User: The target is diaminopimelate epimerase from Clostridia.

Target sequence: MNSTICRTKTVNLGKPILIPCLIPVKHKSTPNCINVPFIVNSKCYKVTAISFGSPHGAVFVDDVDSVDVQKAGPALGTHSLFPKGANIVFIQVLTREAIKARLWHLEKGESDFTAEAVCVSGVTAIMLHKILTDKAKVYMGENVFQVEPDRRTNEVYLTGPADLLEVQYV

Starting minibinder: MRKFLSARKYFIVYGTFQMLSKIRKEHGGKIQFSLEEAKEGIKAWPVEPFTEEELDEMAEEVLEMLEEEQ

In silico complex, binder last:
């Protein structure tokens, strides 16, 4: 293989929605839904709710490969606290700048990625100080992405393989 | 030149702005929020606490976003 660098593309995914009633998620005890306990299948998951185009729930775990995504994903994503449903990301912190995530998509089931889910994973990790940099390297499926918020506009930029991003966001 | 907040702080600032903007819209756009009210909004986030200097900087940014919206 030639040492040719793979083409990348940067796309603007806009601004996150963080307020429960706008996501939507049914949570009233605080003005945000951060690490809120959801009880499903006799287990407690701490869910952070964010919308990027559609509702998402983010859950930090010690090891994404030990998560039964096919069981936990639909249980969380169709939980009554998400009145319109949600996509679910399970996030493992790898380093001070990188995370690994697995996606359960509300309509597709477990999926390699969506741009929105990658951004949710990175934004959540930055916001909750799970990574310590102003941008996040995100491993999802077989791909690597960079999530970088613009600190003036709060618009979130996603950089990743051009062929994947040109198909979805051209 | 104005210093930029970290990305983490900007997300919390932006979330606080969204909350206060929603409250203002529910009251016909007439509410003016104080610096202390913006700080209280920031403190409502269940994250590692900010210093008073950080709260001042973040709250000023929340108020600036509210002013620019009008």
């Amino acid at each position: 293989m030639n040492s040719t660098i793979c083409r990348t593309k940067t796309v603007n995914l806009g601004k996150p929605i963080l307020i429960p009633c706008l996501i939507p998620v049914k949570h009233k005890s605080t003005p945000n839904c951060i690490n809120v306990p959801f009880i499903v299948n006799s287990k407690c998951y701490k869910v952070t709710a964010i919308s990027f185009g559609s509702p998402h729930g983010a859950v930090f775990v010690d090891d994404v490969d030990s998560v039964d995504v096919q069981k936990a994903g639909p249980a969380l994503g169709t939980h009554s606290l998400f009145p319109k449903g949600a996509n679910i990301v399970f996030i493992q912190v790898l380093t001070r700048e990188a995370i690994k995530a697995r996606l359960w998509h509300l309509e597709k089931g477990e999926s390699d990625f969506t741009a929105e889910a990658v951004c949710v994973s990175g934004v959540t990790a930055i916001m909750l100080h799970k990574i310590l940099t102003d941008k996040a390297k995100v491993y999802m499926g077989e791909n690597v992405f960079q999530v970088e918020p613009d600190r003036r506009t709060n618009e979130v930029y996603l950089t990743g393989p051009a062929d994947l991003l040109e198909v979805q966001y051209v | 030149m104005r210093k930029f907040l970290s990305a983490r702080k900007y997300f919390i600032v932006y979330g606080t702005f969204q909350m206060l903007s929603k409250i203002r819209k529910e009251h016909g756009g007439k509410i003016q929020f104080s610096l202390e009210e913006a700080k209280e909004g920031i403190k409502a986030w269940p994250v590692e606490p900010f210093t008073e200097e950080e709260l001042d900087e973040m709250a000023e940014e929340v108020l600036e976003m509210l002013e620019e919206e009008q």

All structures and binding effects here come from computation rather than measurement. Would proline in place of the binder's Phe4 hurt how it sticks to the target?

Reply: No, it is predicted to have no real effect. Phe4, in a loop, rests against the target's Arg152, while proline finds no lasting partner. A hydrogen bond from the binder's Ala44 backbone to the target's Asn32 also goes, so both contacts seem dispensable. The starting design remains the current lead.

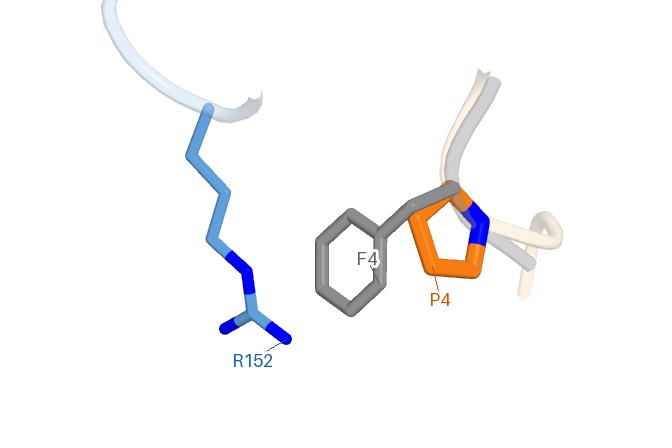
Proline in place of Phe4 beside the target's Arg152, with the old side chain gray, the new one orange and target residues blue. These views use one predicted model apiece and draw its polar contacts as dashes; the text goes by what most predictions agree on, which may be fewer bonds.

User: How do leucine in place of Arg8 and isoleucine in place of Phe11 affect recognition of the target?

Reply: Predicted recognition is essentially the same, so neither swap is kept. Both sit in the binder's first helix. Arg8 touches the target's Ile126, Met127 and His129, but leucine reaches only His129. Isoleucine keeps Phe11's nonpolar contacts with the target's Val123, Ile126 and Met127, and gives up Pro16, Pro149 and Val156.

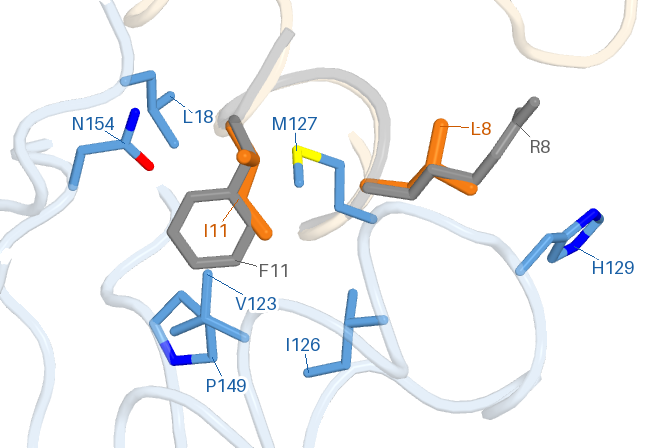
Leucine in place of Arg8 and isoleucine in place of Phe11, with the target's Val123, Ile126, Met127 and His129.

User: Evaluate the effect on affinity of tyrosine in place of Trp45.

Reply: There is no discernible effect on computed affinity, and tryptophan stays. The smaller ring at this loop position still meets the target's Asn32 and Ile34, but no longer Leu18 or Met127. The binder's Tyr10 also loses its hydrogen bond to the target's Arg151 backbone.

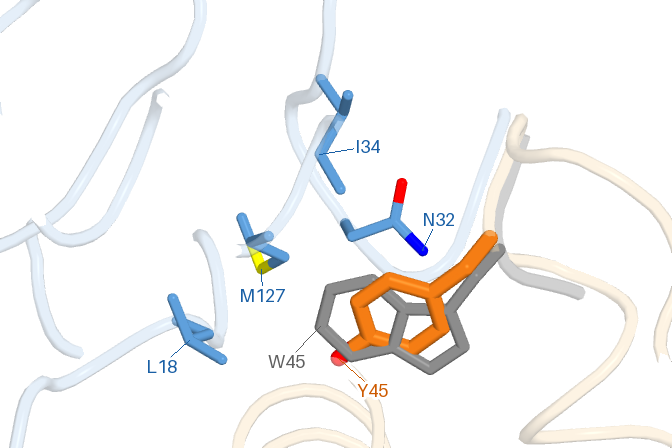
Tyrosine in place of Trp45, with the target's Leu18, Asn32, Ile34 and Met127.

User: Would valine in place of Phe11 hurt binding?

Reply: No, it is actually predicted to help, and this candidate becomes the current lead. Valine touches only the target's Val123, Met127 and Pro149, but other binder residues gain. Arg8 hydrogen-bonds to the target's Met127 backbone, Ile12 leans on that methionine, and Phe4 meets the target's Arg151. Removing the bulky ring may let the helix settle better against this nonpolar patch.

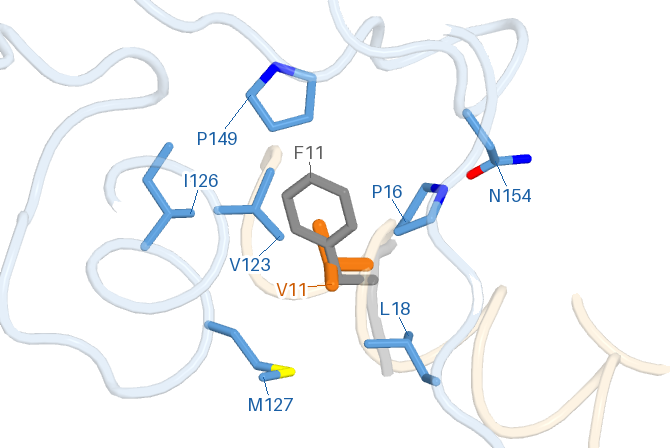
Valine in place of Phe11, with the target's Val123, Ile126, Met127 and Pro149.

User: What happens to recognition with tyrosine in place of Ser6 and glutamate in place of Tyr10?

Reply: Predicted recognition suffers badly, with no reliable bound arrangement, and the current lead stands. Ser6, in a loop, only grazes the target. Tyr10, on the first helix, lies against the target's Arg151 and Asn154 and hydrogen-bonds to the Arg151 backbone. Losing that support could explain the drop, as could crowding at position 6.

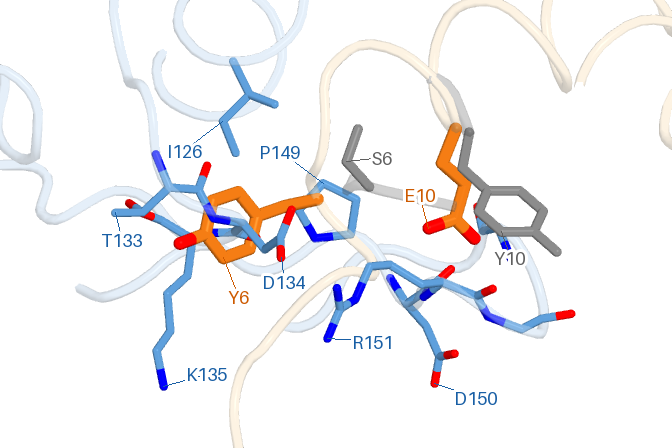
Tyrosine in place of Ser6 and glutamate in place of Tyr10, laid onto the earlier pose near the target's Asp134, Arg151 and Asn154.

User: Evaluate affinity with phenylalanine in place of Tyr14 and glutamate in place of Ala44.

Reply: Modelled affinity is about unchanged, so neither is kept. On the first helix, phenylalanine touches the target's Lys15, Pro16 and Asn154 just as tyrosine does, suggesting the hydroxyl adds little. On the second, glutamate preserves alanine's contact with the target's Pro31 and its backbone hydrogen bond to Asn32.

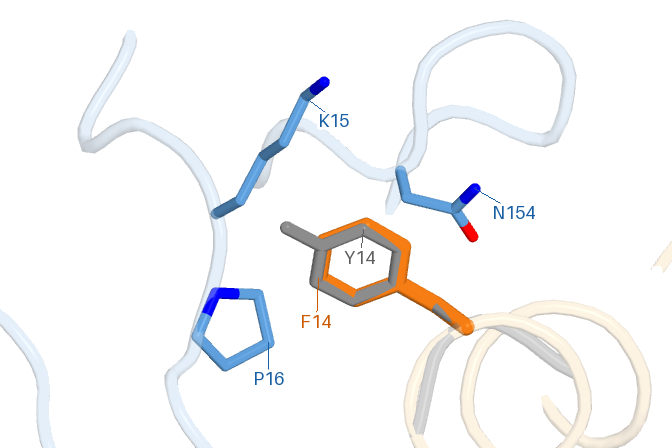
Phenylalanine in place of Tyr14, with the target's Lys15, Pro16 and Asn154.

User: Would glutamate in place of Arg8 weaken the binder's hold?

Reply: Yes, it is predicted to hurt greatly, leaving no convincing complex, so arginine stays. Arg8 stretches along the target's Ile126, Met127 and His129 and donates a hydrogen bond to the Met127 backbone. Since leucine is tolerated here in an earlier pair, the trouble is probably a negative charge beside nonpolar side chains and a backbone oxygen.

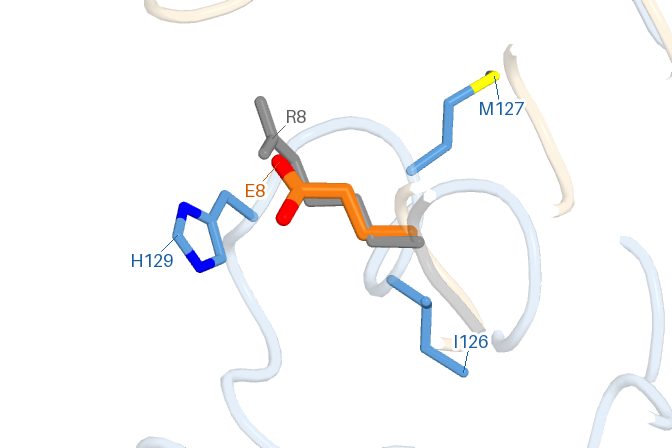
Glutamate in place of Arg8, laid onto the earlier pose beside the target's Ile126, Met127 and His129.

User: Help me understand how serine in place of Tyr14 and isoleucine in place of Gln18 affect recognition.

Reply: Recognition is expected to suffer severely. The binder cannot be placed with confidence, and both first-helix swaps are dropped. Serine is too small to cover the target's Lys15, Pro16 and Asn154 as the ring does. Isoleucine's side chain cannot replace Gln18's hydrogen bonds to the target backbone at Pro16 and Leu18. Either loss could be responsible.

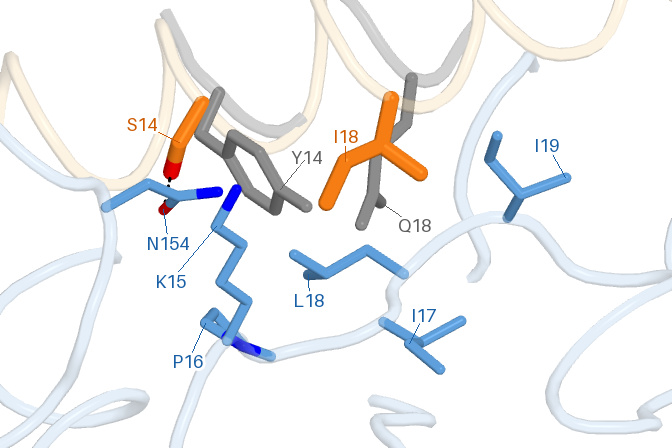
Serine in place of Tyr14 and isoleucine in place of Gln18, with the target's Lys15 through Ile19 and Asn154.

User: Assess affinity with glutamine in place of Tyr14, phenylalanine in place of Gly15 and histidine in place of Val47.

Reply: Predicted affinity decreases sharply, with no dependable binding position, so none is kept. Gly15, on the first helix, skims the target's Leu18 and Ile19, where a ring may not fit. The candidate also removes the Tyr14 ring and puts a polar loop residue near the target's Met127 and Leu128, so the cause is uncertain.

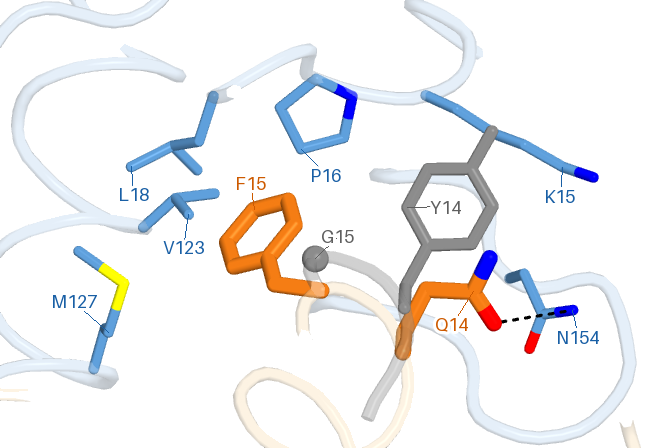
Glutamine in place of Tyr14 and phenylalanine in place of Gly15, with the target's Pro16, Leu18 and Met127.

User: Would asparagine in place of Tyr14, leucine in place of Trp45 and tryptophan in place of Pro46 hurt binding?

Reply: Yes, heavy damage is predicted, and no trustworthy complex emerges. In the current lead, which stands, Trp45 covers the target's Leu18, Asn32, Ile34 and Met127, and Pro46 also touches Ile34. Replacing both may reshape the loop, but that cannot be separated from losing the Tyr14 ring.

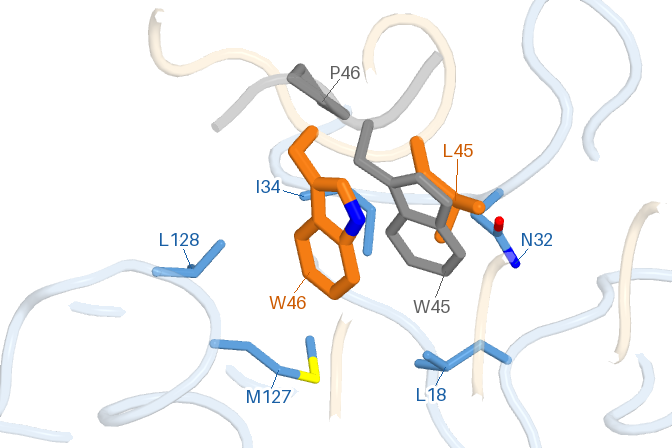
Leucine in place of Trp45 and tryptophan in place of Pro46, with the target's Leu18, Asn32, Ile34 and Met127.

User: How does leucine in place of Met65 affect recognition?

Reply: Modelled recognition suffers, so methionine stays. This third-helix residue only brushes the target's Asn154, and leucine makes no consistent contact. The binder's Tyr14 loses the target's Pro16, while its Tyr10 gains the target's Arg152. An indirect shift of the first helix is possible, though the contacts give no clear explanation.

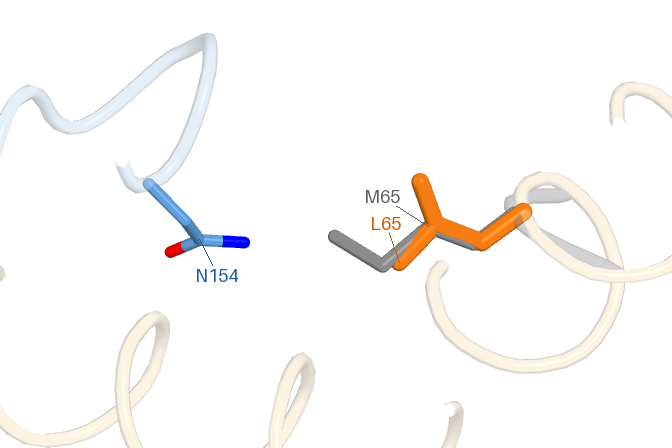
Leucine in place of Met65, with the target's Asn154.

User: Evaluate affinity with proline in place of Phe4, leucine in place of Val11 and glutamine in place of Trp45.

Reply: Predicted affinity increases, and all three enter the current lead. Leucine keeps valine's partners and adds the target's Ile126, perhaps filling the patch without a ring's bulk. Glutamine trades tryptophan's broad nonpolar cover for contact with the target's Pro31 and hydrogen bonds to the backbone and side chain of Asn32. Proline hardly reaches the target.

The binder's Lys22, Pro46 and Val47 gain the target's Ile19, Thr30 and Ile34, respectively, although its Arg2 and Ala44 lose hydrogen bonds. No single swap can take the credit.

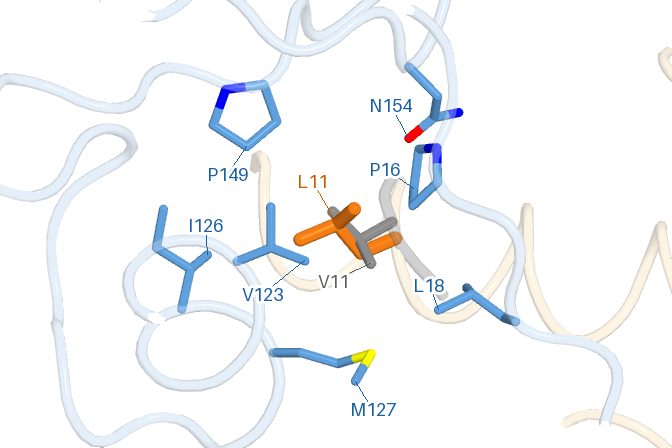
Leucine in place of Val11, with the target's Val123, Ile126, Met127 and Pro149.

User: Would tyrosine in place of Leu5 hurt how the binder sticks?

Reply: Yes, it is predicted to hurt a great deal, and leucine stays. This loop position goes from grazing the target's Arg151 to forming a backbone hydrogen bond with it, while the binder's Gln45 fits less closely against the target's Asn32. These small changes do not explain so large a drop.

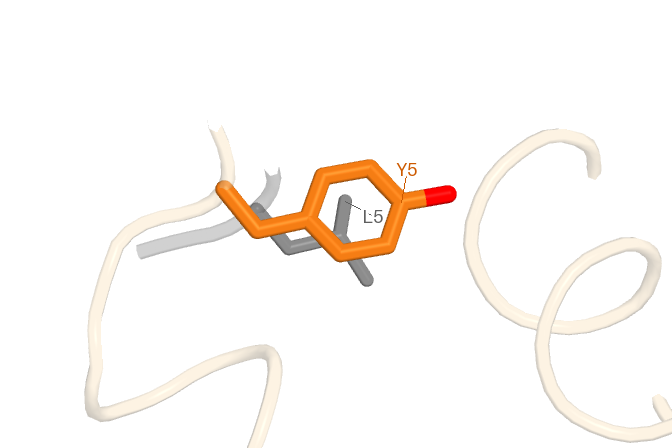
Tyrosine in place of Leu5, with no target residue near enough to draw.

User: How does recognition respond to phenylalanine in place of Leu5, leucine in place of Ala44 and alanine in place of Val47?

Reply: Computed recognition suffers greatly, with no credible docked arrangement, so all are dropped. Leucine may crowd the target's Pro31, where Ala44 rests, and alanine probably shortens position 47's reach to the target's Ile34. A ring at position 5 is also suspect, given the tyrosine result.

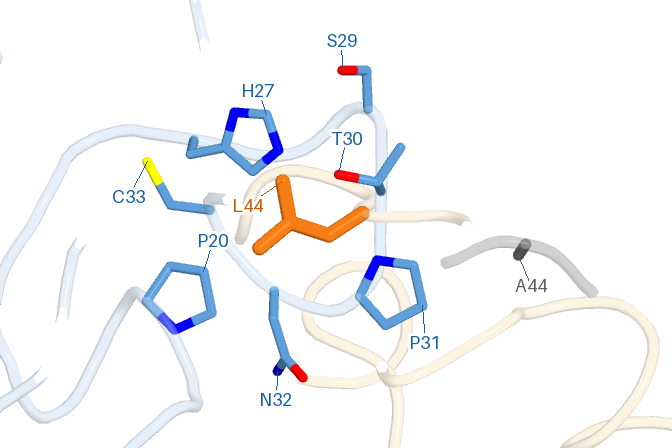
Leucine in place of Ala44, laid onto the earlier pose near the target's Thr30, Pro31 and Asn32.

User: Evaluate the effect on affinity of glutamine in place of Tyr14 alone.

Reply: No discernible effect is predicted, and tyrosine stays. Glutamine leaves the target's Lys15 and Pro16, keeps Asn154 and picks up Leu18. The ring therefore seems optional. That points to the swaps at Gly15 or Val47 in the earlier candidate containing this glutamine, although the surrounding sequence now differs.

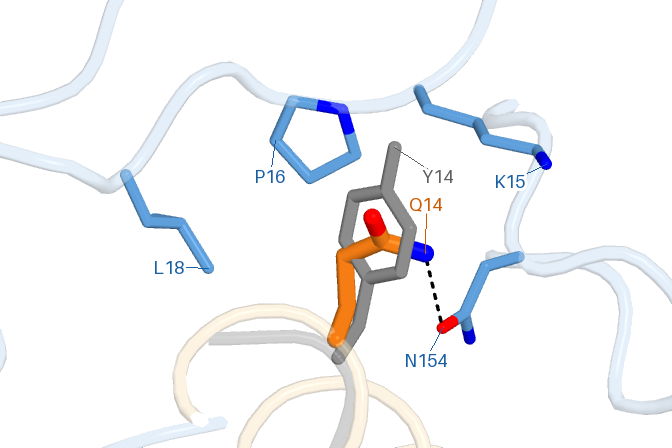
Glutamine in place of Tyr14, with the target's Lys15, Pro16, Leu18 and Asn154.

User: Would arginine in place of Tyr10 and histidine in place of Lys22 hurt binding?

Reply: No, they are expected to help, and this candidate becomes the current lead. Arginine lies along the target's Arg151 and Arg152, hydrogen-bonding to the Arg152 backbone and to Asn154. Its reach and hydrogen-bond donors may suit this loop despite the like charges. The binder's Pro4 also engages both target arginines. Histidine, on the first helix, keeps lysine's contacts with the target's Ile19 and Cys21. The visible gains cluster around position 10, but neither swap is tested alone.

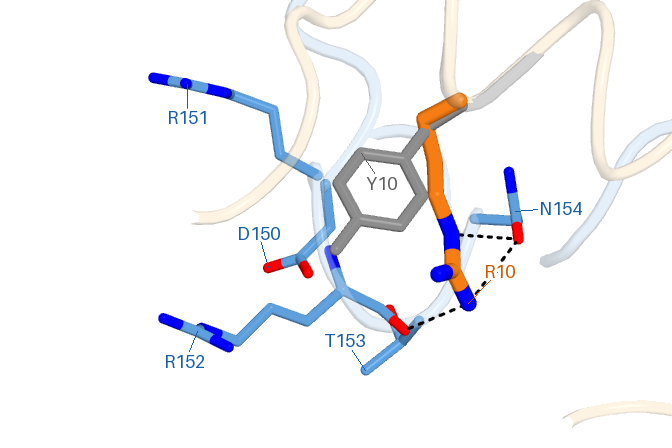
Arginine in place of Tyr10, with the target's Asp150 through Asn154.

User: I wonder what aspartate in place of Glu48 does to recognition.

Reply: Recognition looks essentially the same in the prediction, and glutamate stays. The shorter side chain loses this loop residue's hydrogen bond to the target's His129, which suggests that bond contributes little.

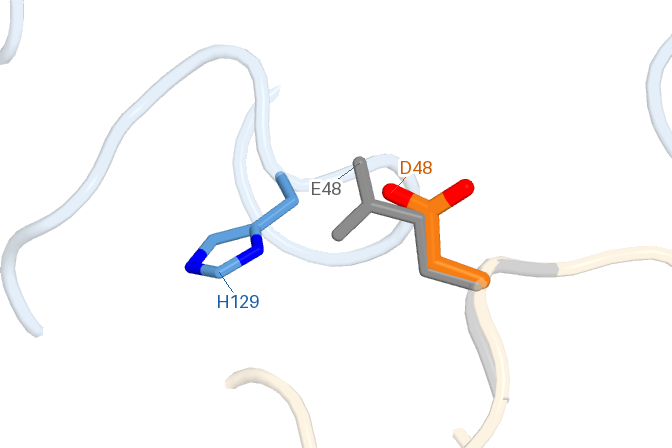
Aspartate in place of Glu48, with the target's His129.

User: Assess affinity with aspartate in place of Ser6 and alanine in place of Arg8.

Reply: Computed affinity decreases, so neither is kept. Alanine retains the target's Ile126 and His129 but loses Met127. Aspartate remains at the fringe, where the target's Asp134 could repel it. The binder's Pro4 and Ala7 also slip from the target's Arg152 and Pro149, respectively, and an extra hydrogen bond from its Arg10 apparently does not compensate.

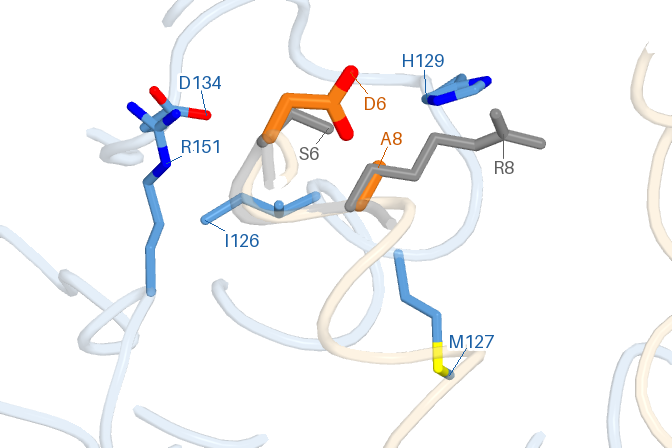
Aspartate in place of Ser6 and alanine in place of Arg8, with the target's Met127, His129, Asp134 and Arg151.

User: Would leucine in place of Arg10 and glycine in place of Gln18 hurt binding?

Reply: Yes, they are predicted to hurt, and the current lead stands. Leucine touches the target's Arg151 and Asn154 but makes none of arginine's hydrogen bonds. Glycine forfeits those from Gln18 to the target backbone at Pro16, Leu18 and Ile19, and may loosen the helix. Both losses plausibly contribute.

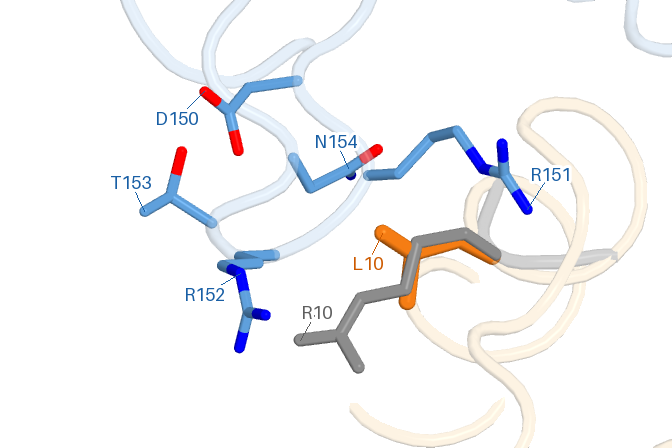
Leucine in place of Arg10, with the target's Arg151, Arg152 and Asn154.

User: Which candidate is best overall, and what does this target want from a binder?

Reply: The best carries Pro4, Arg10, Leu11, His22 and Gln45. It is predicted to bind far better than the start, with a confidently modelled interface.

Its sequence: MRKPLSARKRLIVYGTFQMLSHIRKEHGGKIQFSLEEAKEGIKAQPVEPFTEEELDEMAEEVLEMLEEEQ

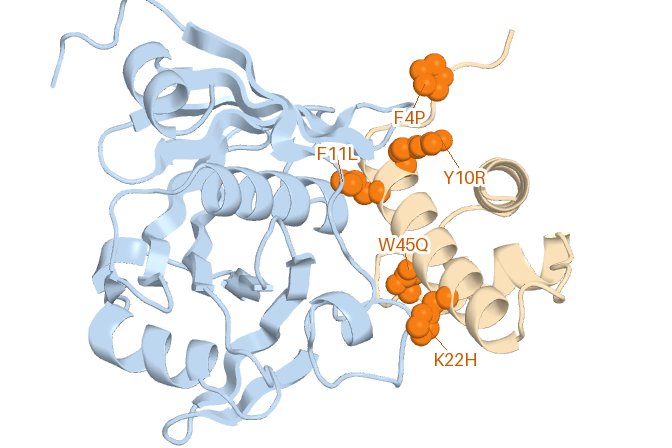
The whole final complex, with the target pale blue, the binder pale orange and side chains that differ from the start as orange spheres.

The predictions favor an interface carried by the binder's first helix. Position 11 suits an aliphatic side chain, valine or leucine, against the target's nonpolar patch around Val123, Met127 and Pro149, with arginine at position 8 alongside. Hydrogen-bond donors flank this core: Arg10 for the target's loop from Arg151 to Asn154, and Gln18 for the target backbone from Pro16 to Ile19. Position 14 accepts tyrosine, phenylalanine or glutamine. Binder residues 44 to 47 add a second foothold on the target's Thr30 to Ile34, with glutamine or an aromatic ring workable at 45.

The predictions disfavor glutamate at 8, tyrosine at 5 and leucine at 65. Less certainly, because those swaps come in groups, they also argue against glutamate at 10, bulk at 15, losing Pro46, and stripping the hydrogen-bonding side chains from 10 and 18.